# Optimizing a nanobody against a helical face of a DUF2007 domain-containing protein

## The site and the starting design

The target is a DUF2007 domain-containing protein from Urinicoccus. The site considered here lies mostly on helices, where leucine, isoleucine, valine and alanine side chains form a greasy surface interrupted by aspartates and glutamates, with a lysine nearby. This poses a mixed problem: a binder must cover the hydrophobic patches while giving the acidic groups suitable partners. Structures and binding outcomes alike were computed with a predictive model; nothing was measured in the lab.

Target sequence: MEELIFLINVYSDLERGIATVALEDAGIPYSLKDYESGNYMRLLTGSSIYGCEIDVAPEDYDRAVEVVMTVLGPGIFEKQNQ

Starting nanobody sequence: QVQLVESGGGSVQAGGSLRLSCVASGDISSIKFYGWFRQAPGKEREGVAALVTRDGRTYYADSVKGRFTVSLDNAKNTVYLQMNSLKPEDTALYYCAAYAVDREYGSGVVPYLYWGQGTQVTVSA

Predicted complex (target, then binder):
Amino acid sequence: MEELIFLINVYSDLERGIATVALEDAGIPYSLKDYESGNYMRLLTGSSIYGCEIDVAPEDYDRAVEVVMTVLGPGIFEKQNQ
Amino acid sequence: QVQLVESGGGSVQAGGSLRLSCVASGDISSIKFYGWFRQAPGKEREGVAALVTRDGRTYYADSVKGRFTVSLDNAKNTVYLQMNSLKPEDTALYYCAAYAVDREYGSGVVPYLYWGQGTQVTVSA
Repeated sequence: MEELIFLINVYSDLERGIATVALEDAGIPYSLKDYESGNYMRLLTGSSIYGCEIDVAPEDYDRAVEVVMTVLGPGIFEKQNQ
Repeated sequence: QVQLVESGGGSVQAGGSLRLSCVASGDISSIKFYGWFRQAPGKEREGVAALVTRDGRTYYADSVKGRFTVSLDNAKNTVYLQMNSLKPEDTALYYCAAYAVDREYGSGVVPYLYWGQGTQVTVSA
């Protein structure tokens, strides 16, 4: 079956939403890895505040990077080094 | 091939409301989502809201959820940002954006993000 590799982490619903819409429109299959809760025990959040990983196939990686940079800007990849 | 013209910016006191409009023209069918972004002086441009044209899905920045609403009038090709309960922190230059993909030229998908010139929103304490 298809092997997927790490593309990017996104940390807000807006970032996740527009990145995944852009990937879907480009015809790039992806998967999401997210956490229902972090390492902290949190009381309650009115919205998702967890990190989310987007993975794509190796053959799609370069195209996926171009798509994500278009909709989120190049600075999103600098945030990944934290 | 897509043009965006914003309007509706202005000055308002904290707690007030404004509605921004963005009229799209050109290759409307190529637009996959509309977005609202903002940039305050000395800060990076940040996303505010997005609306997916195919199915109407919306997404919001955490800082504006519950206060801002994005909507689209397909008959007028106009996307709106209704901004309620405004705060001084919302002061910024607001931009309309449209994400489009042109598949009619060349060998592949060419994604492009079109921008308007921006409209200023100022919220005083």

Residues are numbered sequentially along each chain, not by an antibody scheme. In the starting design, all three CDRs of the binder reached the target. In CDR1, F33 sat against target I18 and V71, while K32 formed a salt bridge with target D25. In CDR2, V52 met V21, Y59 covered L14 and G17, and R57 paired with E24. Y99 in CDR3 lay over A22, T70 and V71, and the framework residue D62 hydrogen-bonded to S47. This was the first working design.

## Y99F

The first variant carried the CDR3 swap Y99F, which removes a hydroxyl but keeps the aromatic ring. It underperformed the working design in silico. F99 still covered target A22, T70 and V71, so its own contacts do not explain the drop. The salt bridge between binder K32 and target D25 disappeared, however, and losing that charge pairing may have contributed. The working design kept Y99.

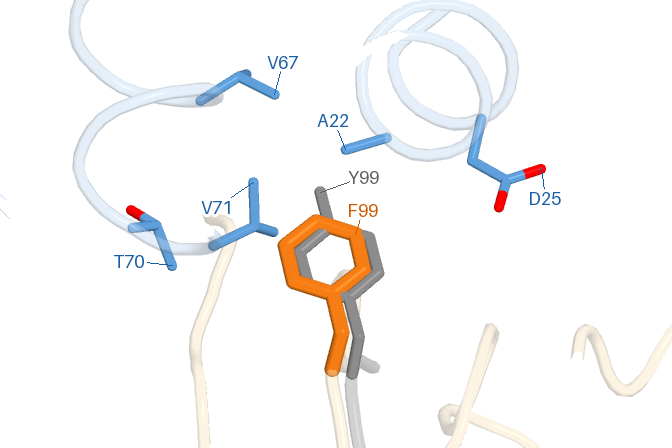
Close-up of Y99F near target A22, D25, V67, T70 and V71, with the old side chain gray, the new one orange and the target residues blue. Here and below, any dashes link polar atoms that lie close in one sampled model; the text goes by what most predictions agree on, which may be fewer bonds.

## R103H

In CDR3, R103H replaced a long, positively charged side chain with a smaller aromatic one. Predicted binding was essentially unchanged. R103 had made no steady contact with the target, and H103 only grazed D25. With so little at stake before or after, a neutral outcome is unsurprising. The swap was not carried forward.

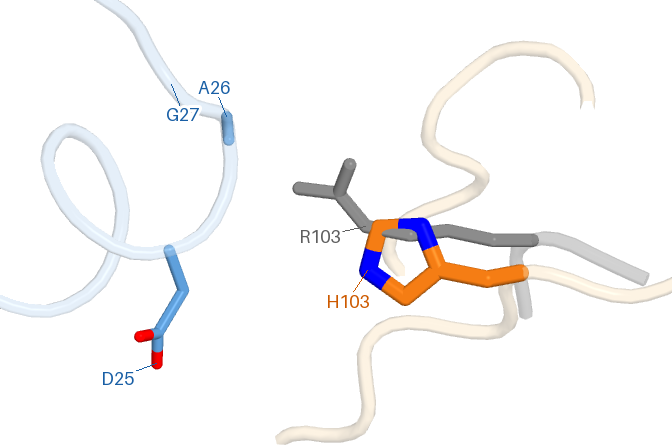
Close-up of R103H with target D25, A26 and G27.

## F33Y + R57H

This variant joined F33Y in CDR1 to R57H in CDR2, and it was predicted to diminish binding severely. F33 had rested on target I18 and V71, and R57 had formed a salt bridge with E24. Neither replacement was placed with confidence at the interface. Histidine is usually a weaker positive partner than arginine, and tyrosine brings a polar group to a greasy contact, so either change could have hurt; the pair cannot be separated here. The working design stayed as it was.

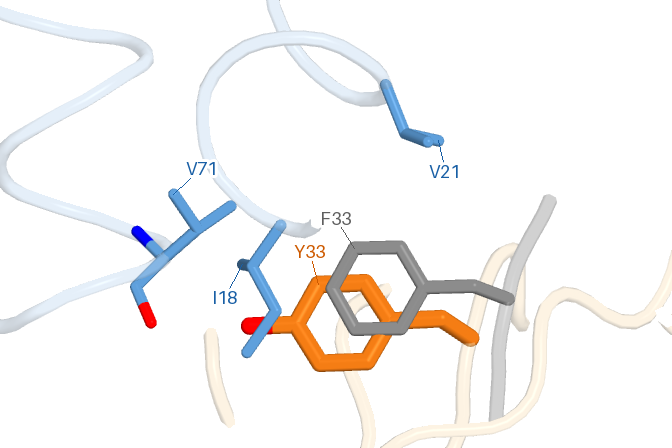
Close-up of F33Y with target I18, V21 and V71.

## Y59H + P111A

Here Y59H in CDR2 was combined with P111A in CDR3. The variant underperformed the working design in silico. H59 kept the contacts with target L14 and G17, and added both packing and a hydrogen bond at D13. At the other position, P111 had lightly touched E66, V67 and T70, whereas A111 reached only T70. The smaller alanine may have left some of that surface uncovered, but the result belongs to the pair and cannot be assigned to one swap. Y59 and P111 were retained.

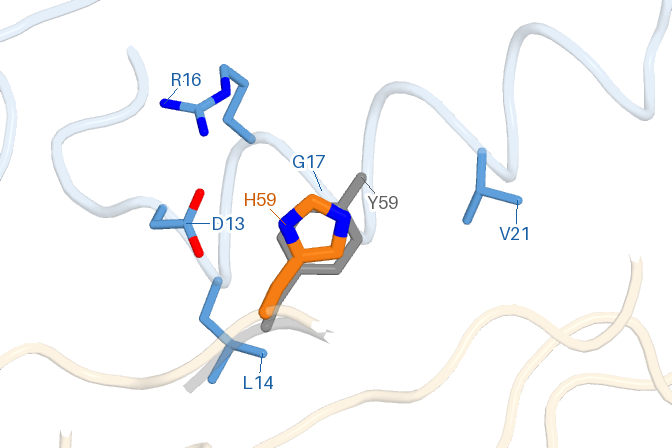
Close-up of Y59H with target D13, L14, R16, G17 and V21.

## F33Y + Y59F

This variant moved a hydroxyl onto one aromatic residue and off another: F33Y in CDR1 and Y59F in CDR2. It was predicted to diminish binding. Y33 held its place against target I18 and V71 and hydrogen-bonded to the backbone of V71. F59 still covered L14 and G17, and also met D13. These local contacts look sound, so they do not explain the decline; the loss of the K32 salt bridge with D25 may be part of it. Neither swap was kept, and their separate effects remain unknown.

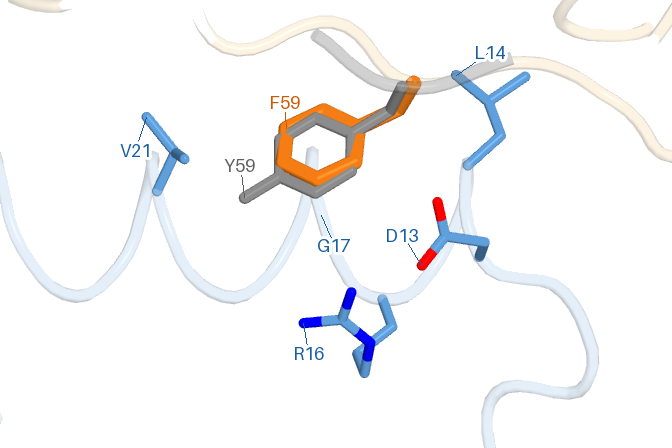
Close-up of Y59F with target D13, L14, R16, G17 and V21.

## A50P

A50P placed a proline in CDR2, where alanine had sat close to target L14 and I18 with only slight contact. Predicted binding fell sharply, and P50 had no reliable position at the interface. The modest contacts of A50 cannot by themselves account for so large a loss. One possible reason is that the bulkier, more rigid proline does not suit this part of the binder. Alanine stayed in the working design.

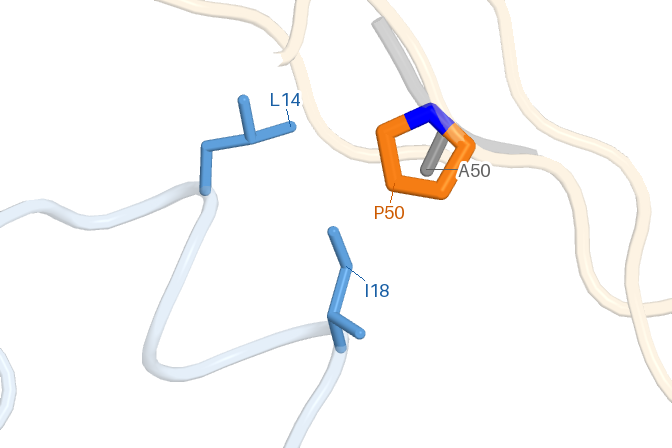
Close-up of A50P with target L14 and I18.

## P111T

At the CDR3 position facing target E66, V67 and T70, P111T exchanged proline for a more polar side chain. The variant underperformed in silico. P111 had made light contact with all three residues, while T111 touched only T70, and the salt bridge between K32 and D25 was also lost. Threonine's polarity may suit this partly greasy spot less well, although the missing salt bridge clouds that reading. P111 was kept.

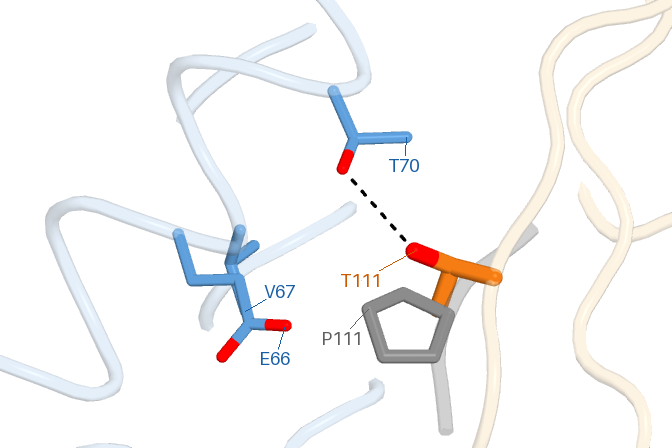
Close-up of P111T with target E66, V67 and T70.

## Y59S

Y59S replaced a large CDR2 aromatic with a small polar side chain, and predicted binding dropped steeply. Y59 had covered target L14 and G17; S59 was not confidently placed against either. Serine is probably too small to fill the space left by the tyrosine ring. The working design retained Y59.

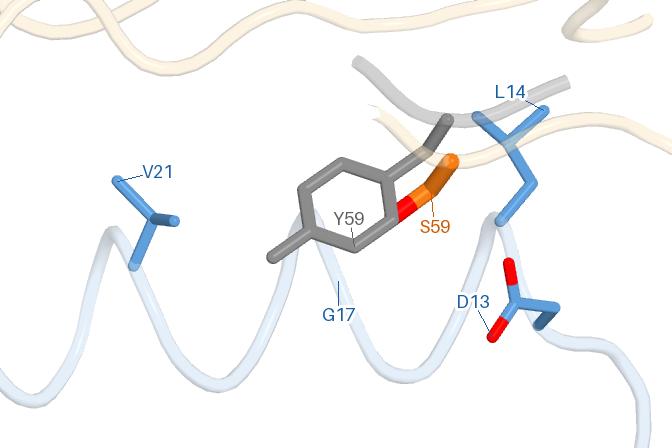
Close-up of Y59S with target D13, L14, G17 and V21.

## L113M

L113M, near the end of CDR3, traded one hydrophobic side chain for another of a different shape. It outperformed the working design in silico. Both L113 and M113 touched target T70 and V71 only lightly, so the direct contacts say little about the gain. Elsewhere, binder E44 formed a salt bridge with target K79, and P111 settled more firmly against E66. Those new contacts may explain the improvement. M113 was carried forward into the new working design.

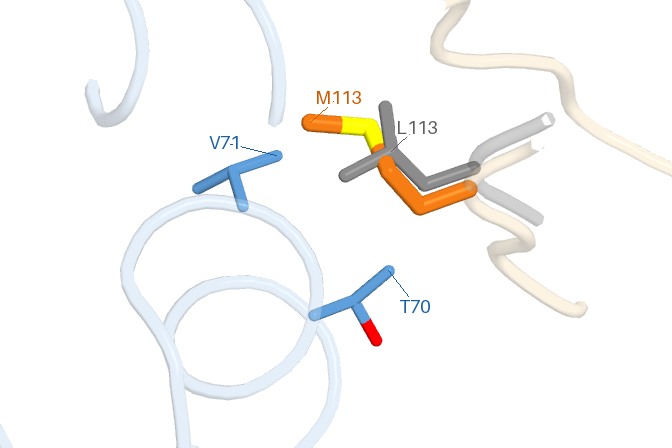
Close-up of L113M with target T70 and V71.

## V52K + Y99V

This variant put a charged lysine at a CDR2 position, V52K, and a smaller aliphatic residue in CDR3, Y99V. It was predicted to diminish binding severely. V52 had packed against target V21, and Y99 had lain across A22, T70 and V71; neither K52 nor V99 was placed with confidence. A charge beside a valine and the loss of an aromatic ring are both plausible causes, but the pair does not show which mattered more. The working design, with M113, was unchanged.

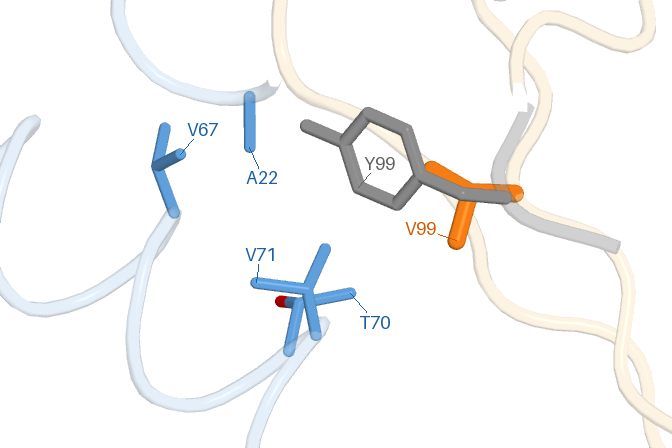
Close-up of Y99V with target A22, V67, T70 and V71.

## M113F

M113F brought an aromatic ring to the position now held by methionine. The variant underperformed the working design in silico, even though F113 packed more fully against target V71 than M113 had. At the same time, P111 lost its contact with E66. The bulkier ring may have gained local contact at its neighbor's expense. M113 stayed.

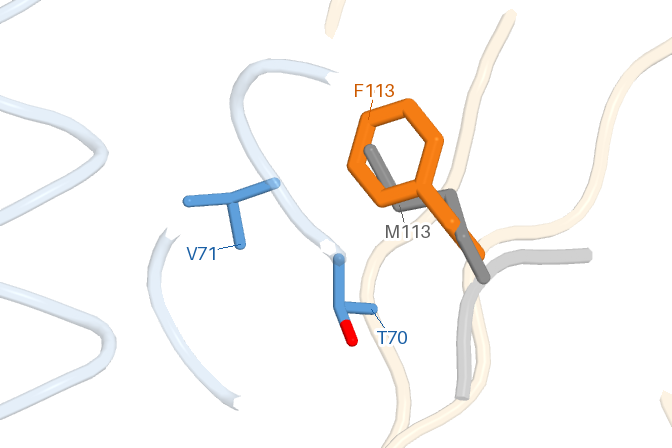
Close-up of M113F with target T70 and V71.

## V101S

In CDR3, V101S replaced a greasy side chain with a small polar one beside an acidic target residue. It was predicted to boost binding. V101 had only brushed target D25, whereas S101 hydrogen-bonded to it. Around it, Y99 also gained a hydrogen bond to D25 but gave up its packing on T70, while F33 reached V21 and Y59 reached D13. A polar group is a better match than valine for an aspartate, which probably helped. S101 joined M113 in the working design.

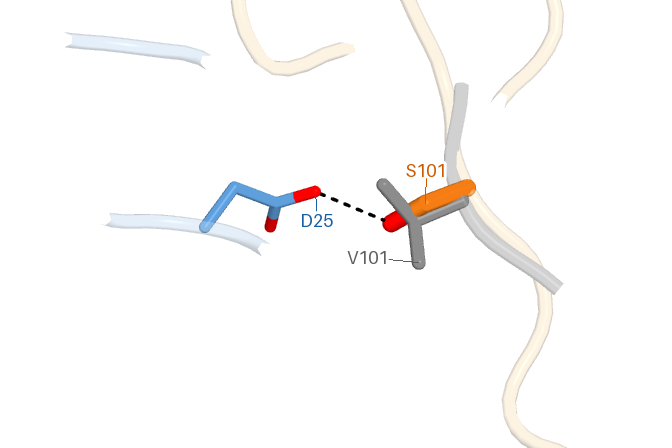
Close-up of V101S with target D25.

## V109L

V109L lengthened a hydrophobic side chain in CDR3, with practically no effect on predicted binding. V109 had packed against target A26; L109 kept that contact and added D25. The extra reach brought no clear return, perhaps because a greasy side chain gains little beside a charged aspartate. The working design kept V109.

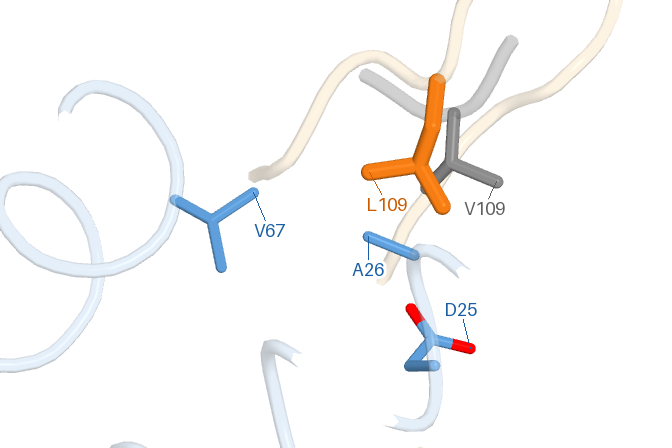
Close-up of V109L with target D25, A26 and V67.

## K32A + Y99F

This variant paired K32A in CDR1 with Y99F in CDR3. It outperformed the working design in silico. Both K32 and A32 packed against target D25, although alanine has no charge to offer. Y99 had contacted A22, D25 and V71 and hydrogen-bonded to D25; F99 gave up the D25 contacts but covered A22, T70 and V71. The backbone of S101 gained a hydrogen bond to D25, while Y59 lost D13 and V109 lost A26.

With S101 also engaging D25, the polar groups of K32 and Y99 may have become less necessary. Y99F alone had done worse in the original design, so its effect appears to depend on context, and the gain here cannot be credited to either swap. Both were carried forward.

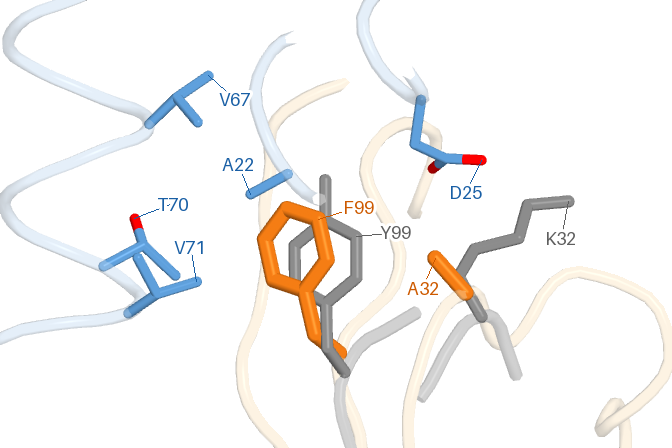
Close-up of Y99F and K32A with target A22, D25, V67, T70 and V71.

## D55S + G108E

D55S in CDR2 removed a negative charge, and G108E in CDR3 added one. Together they were predicted to diminish binding. None of the old or new side chains made steady contact with the target, so the cause is not visible at the swapped positions. Elsewhere, the salt bridges from E44 to target K79 and from R57 to target E24 were both lost, which may account for the decline. D55 and G108 remained.

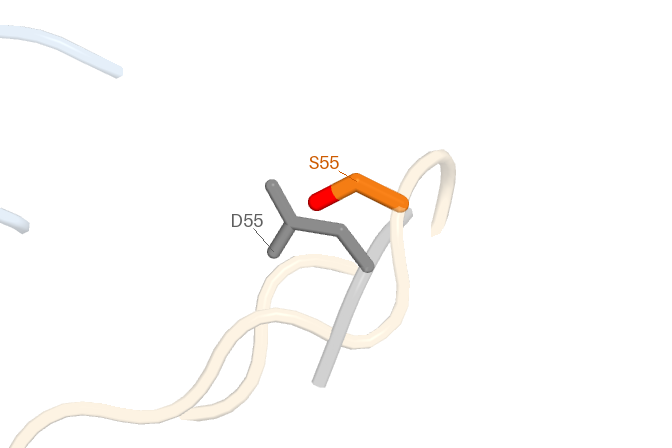
Close-up of D55S, where no target residue is close enough to be drawn.

## A100V

A100V slightly enlarged a hydrophobic CDR3 side chain, and predicted binding held level. A100 had only skimmed target D25, and V100 made no steady contact. Losing such a faint touch evidently cost little in the model. The working design kept A100.

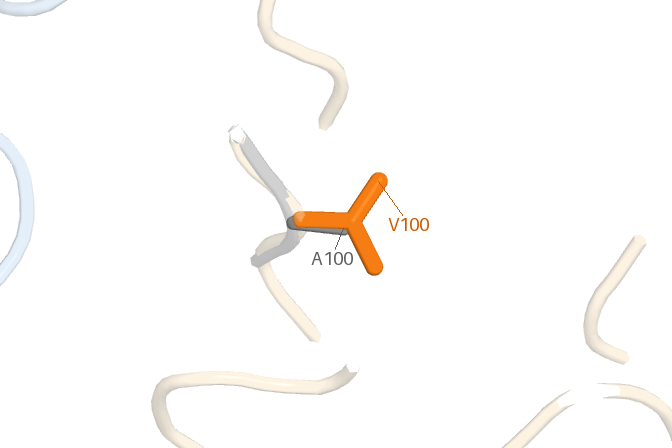
Close-up of A100V, where no target residue is close enough to be drawn.

## D102E

D102E extended an acidic CDR3 side chain while preserving its charge. The variant matched the working design in silico. Neither D102 nor E102 made steady contact with the target, which fits the lack of a clear effect. D102 was retained.

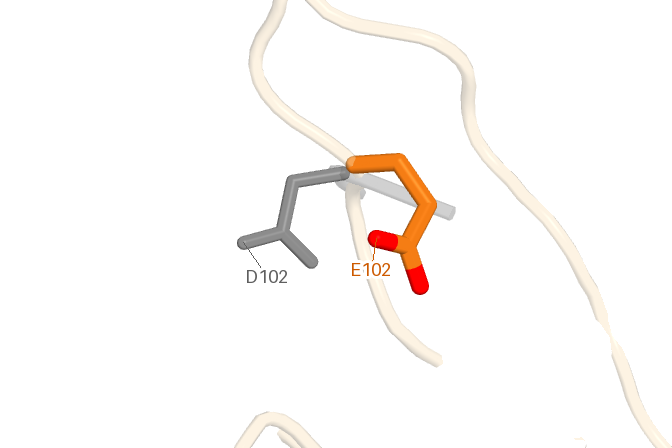
Close-up of D102E, where no target residue is close enough to be drawn.

## F33V

F33V shrank the central CDR1 aromatic to a small aliphatic side chain, and predicted binding fell heavily. F33 had touched target I18, V21 and V71; V33 kept only V21. Some contacts appeared elsewhere, with A50 reaching I18, Y59 reaching D13 and V110 reaching E66. Against these, A32 lost D25, F99 lost T70, and the salt bridge between E44 and K79 broke. Valine is probably too small to replace the ring's broad hydrophobic contact. The working design kept F33.

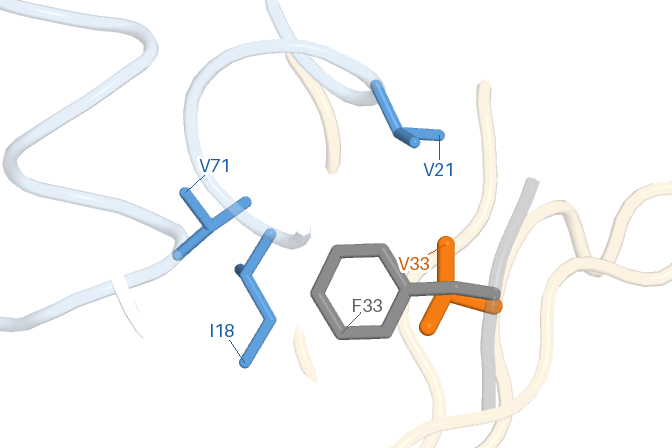
Close-up of F33V with target I18, V21 and V71.

## The final design

The best design overall was the one carrying K32A + Y99F + V101S + L113M. It is predicted to bind far better than the starting nanobody, and its modelled interface is confident.

Final nanobody sequence: QVQLVESGGGSVQAGGSLRLSCVASGDISSIAFYGWFRQAPGKEREGVAALVTRDGRTYYADSVKGRFTVSLDNAKNTVYLQMNSLKPEDTALYYCAAFASDREYGSGVVPYMYWGQGTQVTVSA

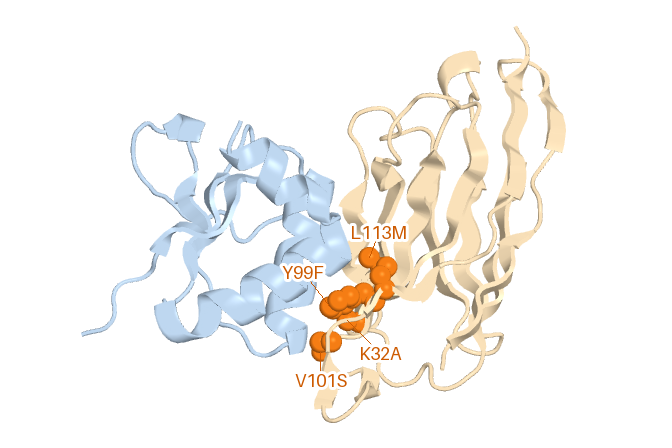
The whole final complex, with the target pale blue, the binder pale orange and the side chains that differ from the start shown as orange spheres.

## What this target wants from a binder

The predictions favor broad hydrophobic side chains over the greasy helical surface. At position 33, phenylalanine spans target I18, V21 and V71, and valine was far too little; tyrosine was tried only alongside other swaps, so its own cost is uncertain. Position 59 calls for a large ring over L14 and G17. Serine failed badly in the model, while histidine and phenylalanine were tested only in losing pairs. Position 99 also favors an aromatic residue over A22, T70 and V71, but the choice between tyrosine and phenylalanine appears to depend on the surroundings.

Near D25, a small polar residue at position 101 is favored over valine. Alanine at position 32 was acceptable together with F99, though it was never tested alone. In the final model, R54 and R57 both pair with E24, and E44 pairs with K79. These charge matches look worth preserving, but no variant tested them in isolation.

Smaller contacts matter too. Proline at position 111 is favored over threonine, and perhaps over alanine, for covering E66, V67 and T70. Methionine at position 113 outperformed both leucine and phenylalanine in silico. V52 suits V21, and a lysine there is a doubtful choice, although it was tried only with Y99V.

The predictions advise against proline at position 50, and against shrinking the aromatics at 33 and 59. Positions 100, 102, 103 and 109 tolerated the modest swaps tried, so they offer some freedom but showed no clear route to stronger predicted binding.